Side chains at the interface of a minibinder and a ribbon-helix-helix protein

The target was a ribbon-helix-helix domain-containing protein from Puniceispirillum, possibly just one domain of it. The site centred on a strand and a neighbouring stretch of helices and loops.

Target sequence: MIQKRQKRNVRLAHLRTTIVLEPYIWECISDIMQRESIDLDWFCQEIDKRRQFSSLASSMRIVTLFYFRLLAHSYENSMKKQKAGTPILSAPTTARNPVDHLKSDNLRSAFNRFARNEKRV

Starting sequence of the 90-residue binder: DIVEKFLKKVKKLGKKKGYAAFYEEEYAEVKVYQEIKDDDDDDDEEDGYRVIVNVAYQDGRYIFRVASDDKDFKKDFKKELYKILDELEQ

In silico complex, binder last:
Amino acid sequence: MIQKRQKRNVRLAHLRTTIVLEPYIWECISDIMQRESIDLDWFCQEIDKRRQFSSLASSMRIVTLFYFRLLAHSYENSMKKQKAGTPILSAPTTARNPVDHLKSDNLRSAFNRFARNEKRV
Amino acid sequence: DIVEKFLKKVKKLGKKKGYAAFYEEEYAEVKVYQEIKDDDDDDDEEDGYRVIVNVAYQDGRYIFRVASDDKDFKKDFKKELYKILDELEQ
């Protein structure tokens, strides 16, 4: 079964554009937006800020993939620490980077990893 | 600030050449965008705009990157960047 790609209009800071993605990718993006309490325009603007020459659609697929991989690793590490009796919040909550807690660690890390990959030219 | 003045002039240069352009203050960066027309690709829709030029100030220097097969475009754009730098040093 071939899923038809879906078009959605988004507003970037300086222009309006259209993004075409697979329905299951849109579902994943909706999940991120709900988890992080963000909207589509904001999500796209943050990705557009960080991309170099990758298309916006490709960039959104990559960020979405990084996000859920990081979420899975975070959950896996939490389960291991609970089995070992180690608190899951030890030390990381004392980081001296207050801006980091404005967004979840997973979303921030996904954006940062995407940005690093974009600068590998 | 001289960096901000330069980057704003780079944005104007991109617009003068017929492209969309935006100065992102947070990253000290200008991106120039080309509209993607899908006249030849009716079967697959693409994003509306691609980035073709990126000019940024990072670690004390300007970085110029171009995603265009047109070597004359790259050379001409670079010439214009140096002209802008010379004007600002006056």
């Amino acid at each position: 079964m071939i899923q038809k790609r879906q078009k959605r209009n988004v507003r970037l800071a300086h222009l309006r554009t259209t993004i075409v993605l697979e329905p299951y990718i849109w579902e994943c993006i909706s999940d991120i937006m709900q988890r992080e309490s963000i909207d589509l325009d904001w999500f796209c603007q943050e990705i557009d800020k960080r991309r170099q020459f990758s298309s916006l659609a490709s960039s959104m697929r990559i960020v979405t993939l990084f996000y859920f991989r990081l979420l899975a690793h975070s959950y896996e590490n939490s389960m291991k620490k609970q089995k070992a009796g180690t608190p899951i919040l030890s030390a990381p909550t004392t980081a001296r980077n207050p801006v980091d807690h404005l967004k979840s660690d997973n979303l921030r890390s996904a954006f940062n990893r995407f940005a690093r990959n974009e600068k590998r030219v | 600030d001289i960096v901000e003045k330069f980057l704003k002039k780079v944005k104007k240069l991109g617009k003068k050449k017929g492209y969309a352009a935006f100065y992102e203050e947070e990253y000290a960066e200008v991106k120039v965008y080309q509209e993607i027309k899908d006249d030849d690709d009716d079967d697959d829709e693409e994003d509306g705009y691609r980035v073709i030029v990126n000019v940024a100030y990072q670690d004390g220097r300007y970085i110029f990157r171009v995603a265009s097969d047109d070597k004359d475009f790259k050379k001409d754009f670079k010439k214009e960047l140096y002209k802008i730098l010379d004007e600002l040093e006056q």

All structures and outcomes here came from computation, and no affinity was measured. Each trial made one change to the parent sequence, the leading design at that point.

The first trial put glutamine in place of the binder's Tyr33 and produced much weaker predicted binding. From the second strand, the tyrosine had packed against target His14 and hydrogen-bonded to target Asp48. With glutamine, the binder could not be placed reliably, suggesting that a polar group without the ring was insufficient.

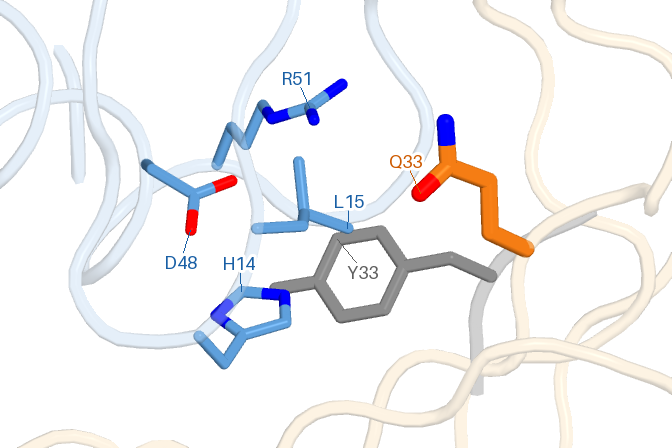
Glutamine in place of Tyr33, overlaid on the earlier pose near target His14, Leu15, Asp48 and Arg51, with the old side chain gray, the new one orange and target residues blue. In every panel, a dashed line is a polar contact in that particular model; the text follows the consensus of the predictions, so the two can differ.

Put simply, methionine in place of the binder's Ala67 made it stick less tightly in the model. This loop alanine had rested on target Phe53. Methionine found no lasting contact, and binder Val51 lost target Gln52 and Phe53, although binder Tyr27 gained target Arg50. The longer side chain probably fitted poorly here.

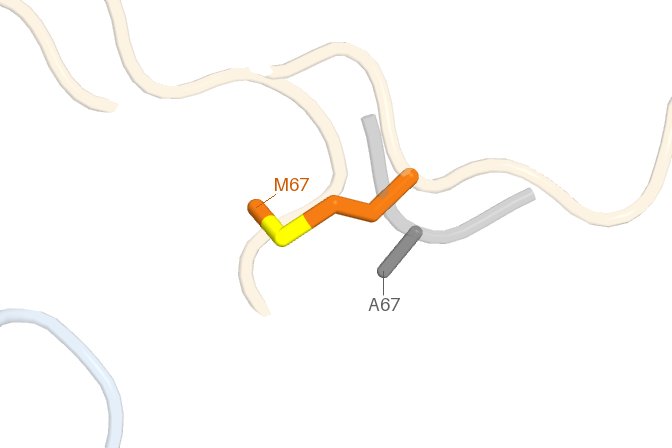
Methionine in place of Ala67, with the old binder overlaid on the new pose and no target residue near enough to draw.

With glycine in place of the binder's Lys31, the predicted outlook was strongly negative. This second-strand lysine had hydrogen-bonded to the backbone of target Asp48, Lys49 and Arg51. Glycine had no side chain to offer, and the binder's position became uncertain. An amino group held among backbone carbonyls may have served as an anchor.

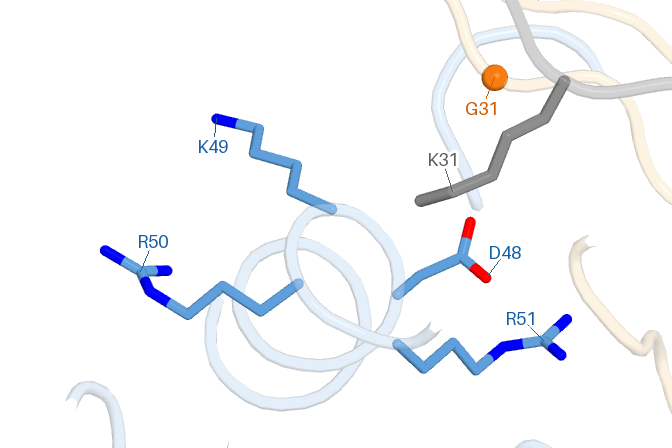
Glycine in place of Lys31, beside target Asp48, Lys49, Arg50 and Arg51.

What lysine in place of the binder's Gly48 produced was much tighter predicted binding. The loop glycine had used its backbone to hydrogen-bond with Thr17 and Thr18 of the target's strand. Lysine packed against Thr17 instead, while binder Glu46 came near the like-charged target Glu22. Added packing may have helped, but the contacts did not explain so large a gain. This variant became the parent sequence.

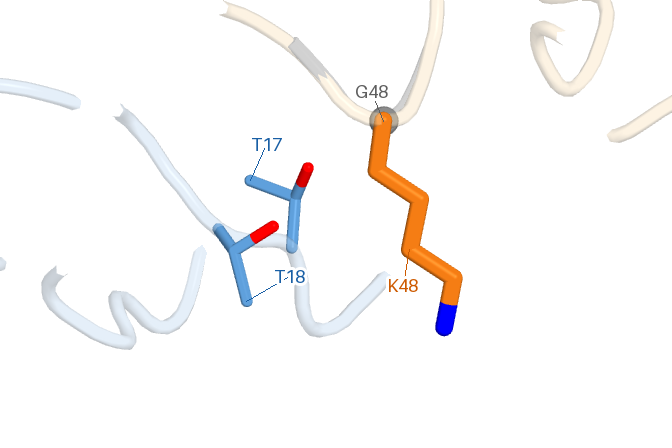
Lysine in place of Gly48, beside target Thr17 and Thr18.

Aspartate in place of the binder's Glu45 made it hold less tightly in the prediction. The loop glutamate had only grazed target Arg5 and Val20, whereas aspartate formed a salt bridge with target Arg61. Next door, however, binder Glu46 lost its salt bridge to Arg5 and its backbone hydrogen bond to Val20. The new bridge apparently cost more than it returned, even with Glu46 now clear of target Glu22.

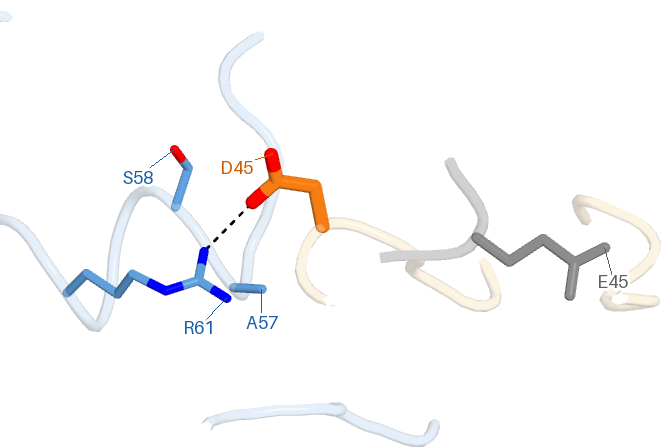
Aspartate in place of Glu45 near target Ala57, Ser58 and Arg61, with the old binder overlaid on the new pose.

For glycine in place of the binder's Glu46, the computed outlook was negative. The glutamate had formed salt bridges with target Arg5 and Arg61, packed on Ala57 and made a backbone hydrogen bond to Val20. Glycine merely brushed target Thr18 and Val20. An acid seemed to suit the two arginines well enough to offset the nearby target Glu22.

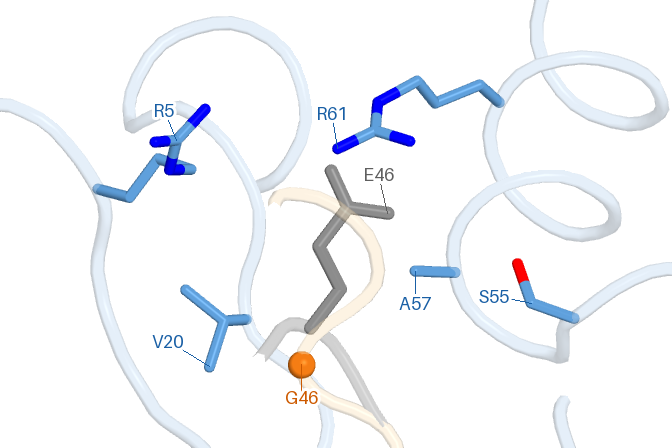
Glycine in place of Glu46, among target Arg5, Val20, Ser55, Ala57 and Arg61.

Glutamate in place of the binder's Asp47 gave weaker predicted binding. The loop aspartate had packed on target Ser55 and Leu56 and hydrogen-bonded to the backbone of Leu56 and Ala57. Glutamate kept most of this and reached target Arg51 for a salt bridge, but lost the bond to Ala57. The shorter acid probably matched the backbone amides better.

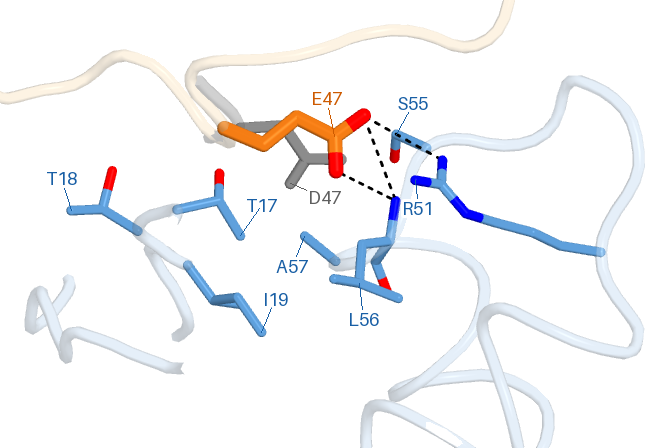
Glutamate in place of Asp47, with surrounding target residues including Arg51, Ser55, Leu56 and Ala57.

In short, glutamine in place of the binder's Lys31 left a far looser predicted grip. Where lysine had bonded to the backbone of target Asp48, Lys49 and Arg51, glutamine yielded no trustworthy arrangement. It can donate hydrogen bonds, so lysine's reach or charge probably mattered too.

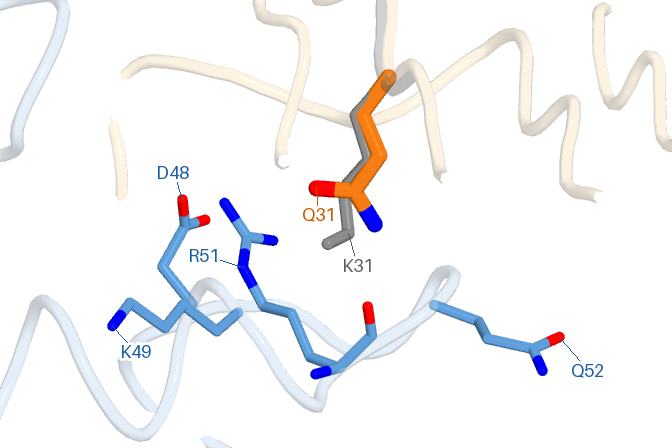
Glutamine in place of Lys31, overlaid on the earlier pose near target Asp48, Lys49, Arg51 and Gln52.

The predicted outlook for phenylalanine in place of the binder's Tyr33 was strongly negative. In this parent sequence, tyrosine packed on target His14, Leu15 and Asp48 and hydrogen-bonded to Asp48. Phenylalanine retained only the packing on His14. Since the two differ by one hydroxyl, that group likely secured the ring as well as bonding to the acid.

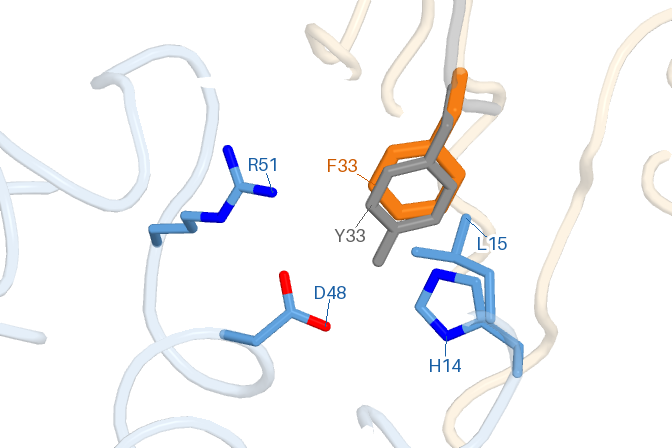
Phenylalanine in place of Tyr33, beside target His14, Leu15, Asp48 and Arg51.

Isoleucine in place of the binder's Glu24 produced tighter predicted binding. Both residues packed against target Lys49 from the first strand, and isoleucine may have better suited the lysine's hydrocarbon stem. Binder Tyr27 also gained a hydrogen bond to target Arg50, binder Lys31 traded its bond to target Asp48 for packing on Lys49, and binder Glu46 was no longer close to target Glu22. The change joined Lys48 in the parent sequence.

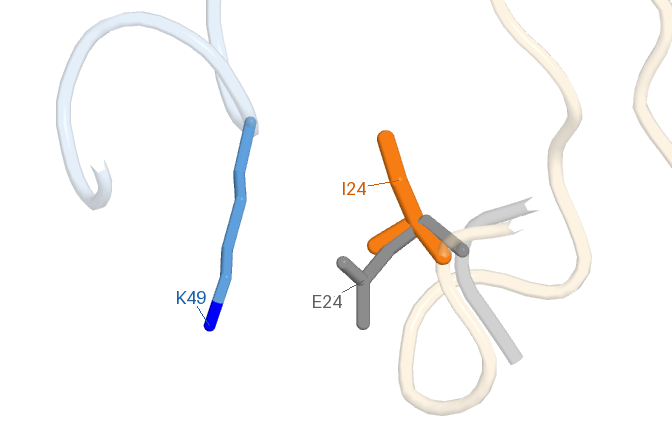
Isoleucine in place of Glu24, beside target Lys49.

Put simply, alanine in place of the binder's Glu26 made it stick less tightly in the model. The loop glutamate had formed a salt bridge with target Lys49, despite lying near target Glu46. Alanine made no consistent contact, though binder Val51 picked up target Gln52. The bridge apparently outweighed the repulsion.

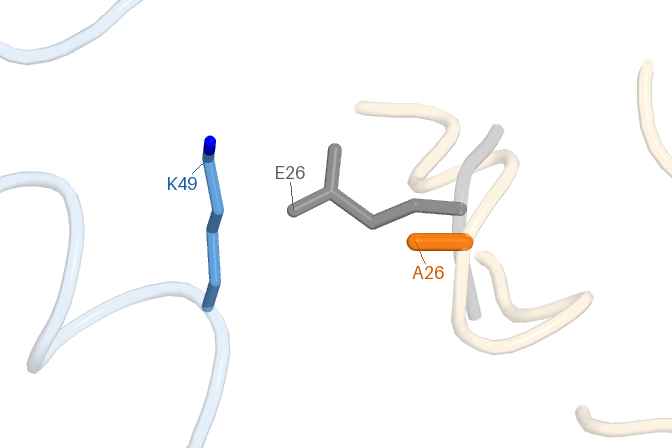
Alanine in place of Glu26, beside target Lys49.

With arginine in place of the binder's Tyr33, the computed outlook was sharply negative. Tyrosine had by now been hydrogen-bonding to both target His14 and Asp48. Arginine formed a salt bridge and a hydrogen bond with Asp48, but gave up the ring's packing and sat near the positive target Arg51. The binder shifted, and its Glu26, Lys31 and Glu46 lost bonds to target Lys49, Arg51 and Arg5, respectively. A further new salt bridge, from binder Asp47 to target Arg51, evidently did not compensate.

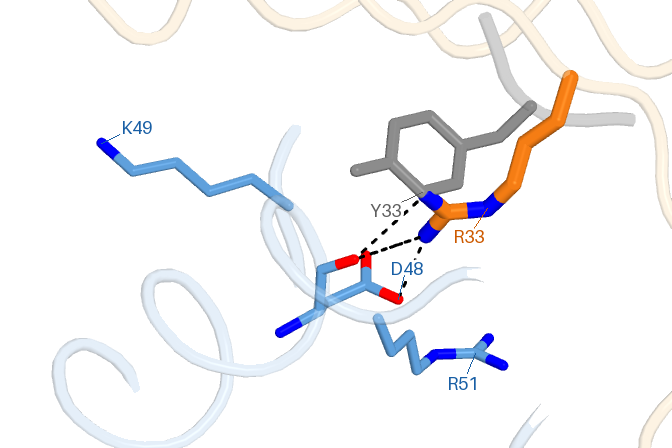
Arginine in place of Tyr33 near target Asp48, Lys49 and Arg51, with the old binder overlaid on the new pose.

Glutamine in place of the binder's Lys31, now tried alongside Ile24, produced much weaker predicted binding. Here lysine had bonded to the backbone of target Lys49 and Arg51 and packed on Lys49. Glutamine again left the docking unresolved, so Ile24 did not appear to make this anchor dispensable.

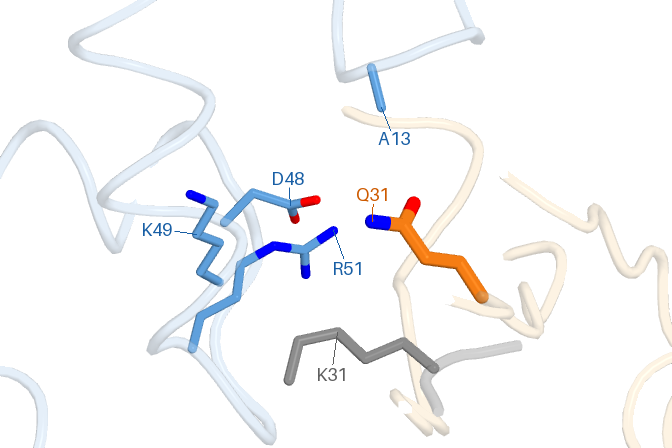
Glutamine in place of Lys31, with target Ala13, Asp48, Lys49 and Arg51.

Proline in place of the binder's Ala67 left it sticking about as tightly as before in the model. Proline preserved the packing on target Phe53, and binder Phe22 gained contact with target Lys49. Unlike methionine, it is compact, which may explain the tolerance. The parent sequence kept alanine.

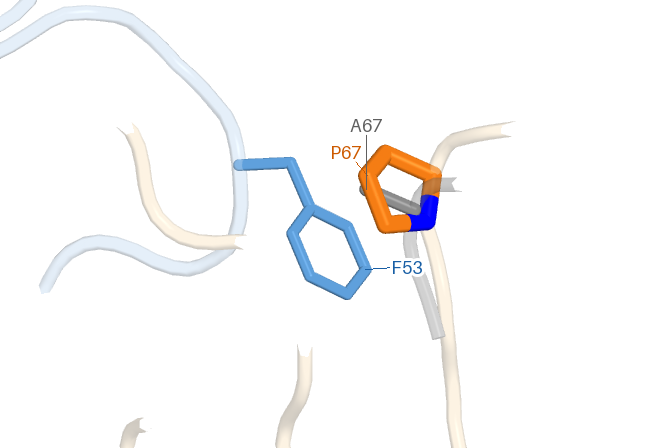
Proline in place of Ala67, beside target Phe53.

For histidine in place of the binder's Tyr33, the predicted outlook was strongly negative. Tyrosine's contacts with target His14, Leu15 and Asp48 gave way to a complex too uncertain to interpret. Histidine is both aromatic and polar, but was probably too short to do both jobs here.

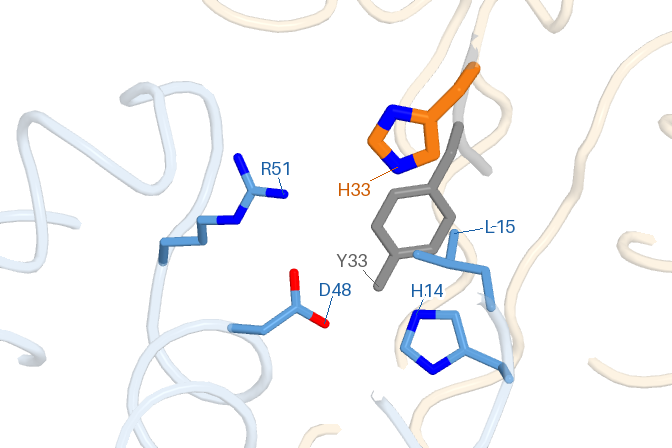
Histidine in place of Tyr33, overlaid on the earlier pose near target His14, Leu15, Asp48 and Arg51.

What glutamate in place of the binder's Arg65 produced was essentially unaltered predicted binding. From the fourth strand, arginine had packed on target Gln52 and Phe53. Glutamate still packed on Phe53 and hydrogen-bonded to Gln52, so the sign of the charge seemed unimportant. The change was not carried forward.

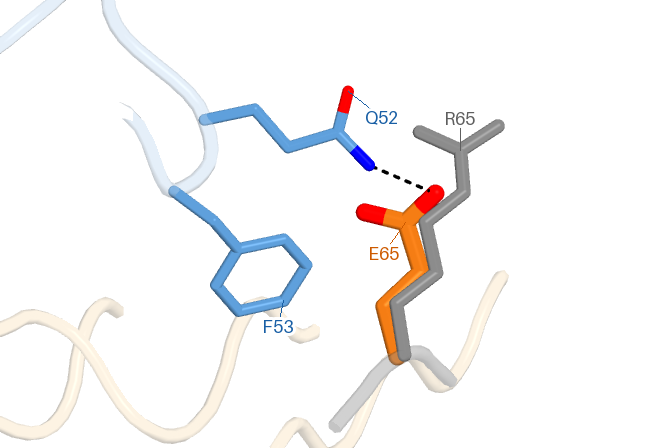
Glutamate in place of Arg65, beside target Gln52 and Phe53.

Asparagine in place of the binder's Asp43 left it holding much as before in the prediction. Neither residue made sustained contact with the target from this loop position, which likely explained the indifference. Aspartate was retained.

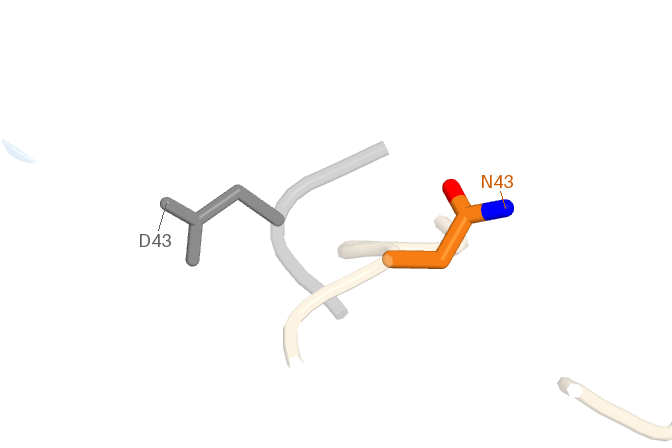
Asparagine in place of Asp43, with the old binder overlaid on the new pose and no target residue near enough to draw.

The best design overall carried lysine in place of Gly48 and isoleucine in place of Glu24. Its interface was modelled with confidence, and it was predicted to bind far better than the starting design.

Final sequence: DIVEKFLKKVKKLGKKKGYAAFYIEEYAEVKVYQEIKDDDDDDDEEDKYRVIVNVAYQDGRYIFRVASDDKDFKKDFKKELYKILDELEQ

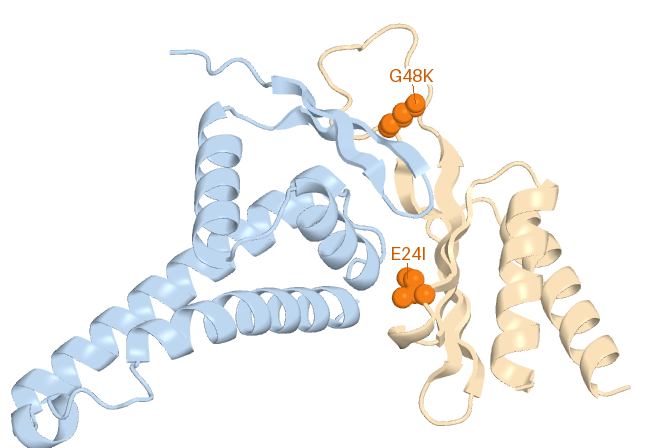
The final complex, with the target pale blue, the binder pale orange and the side chains that differ from the start as orange spheres.

The predictions favored two anchors on the binder's second strand: Lys31, reaching the target backbone at Lys49 and Arg51, and Tyr33, presenting both ring and hydroxyl around target His14, Leu15 and Asp48. Every replacement tried at either was heavily penalized. Around target Lys49, they favored a hydrophobic isoleucine at binder position 24 and an acid at 26. In the binder's acidic loop, they preferred Glu45, Glu46 facing target Arg5 and Arg61, the short Asp47 against the target backbone at Leu56 and Ala57, and Lys48 on target Thr17. Target Phe53 was best met by a compact residue at binder position 67, while position 65 accepted either charge. The predictions argued against lengthening residue 67, removing the acids at 26 and 46, and buying a new salt bridge at the cost of existing hydrogen bonds or packing.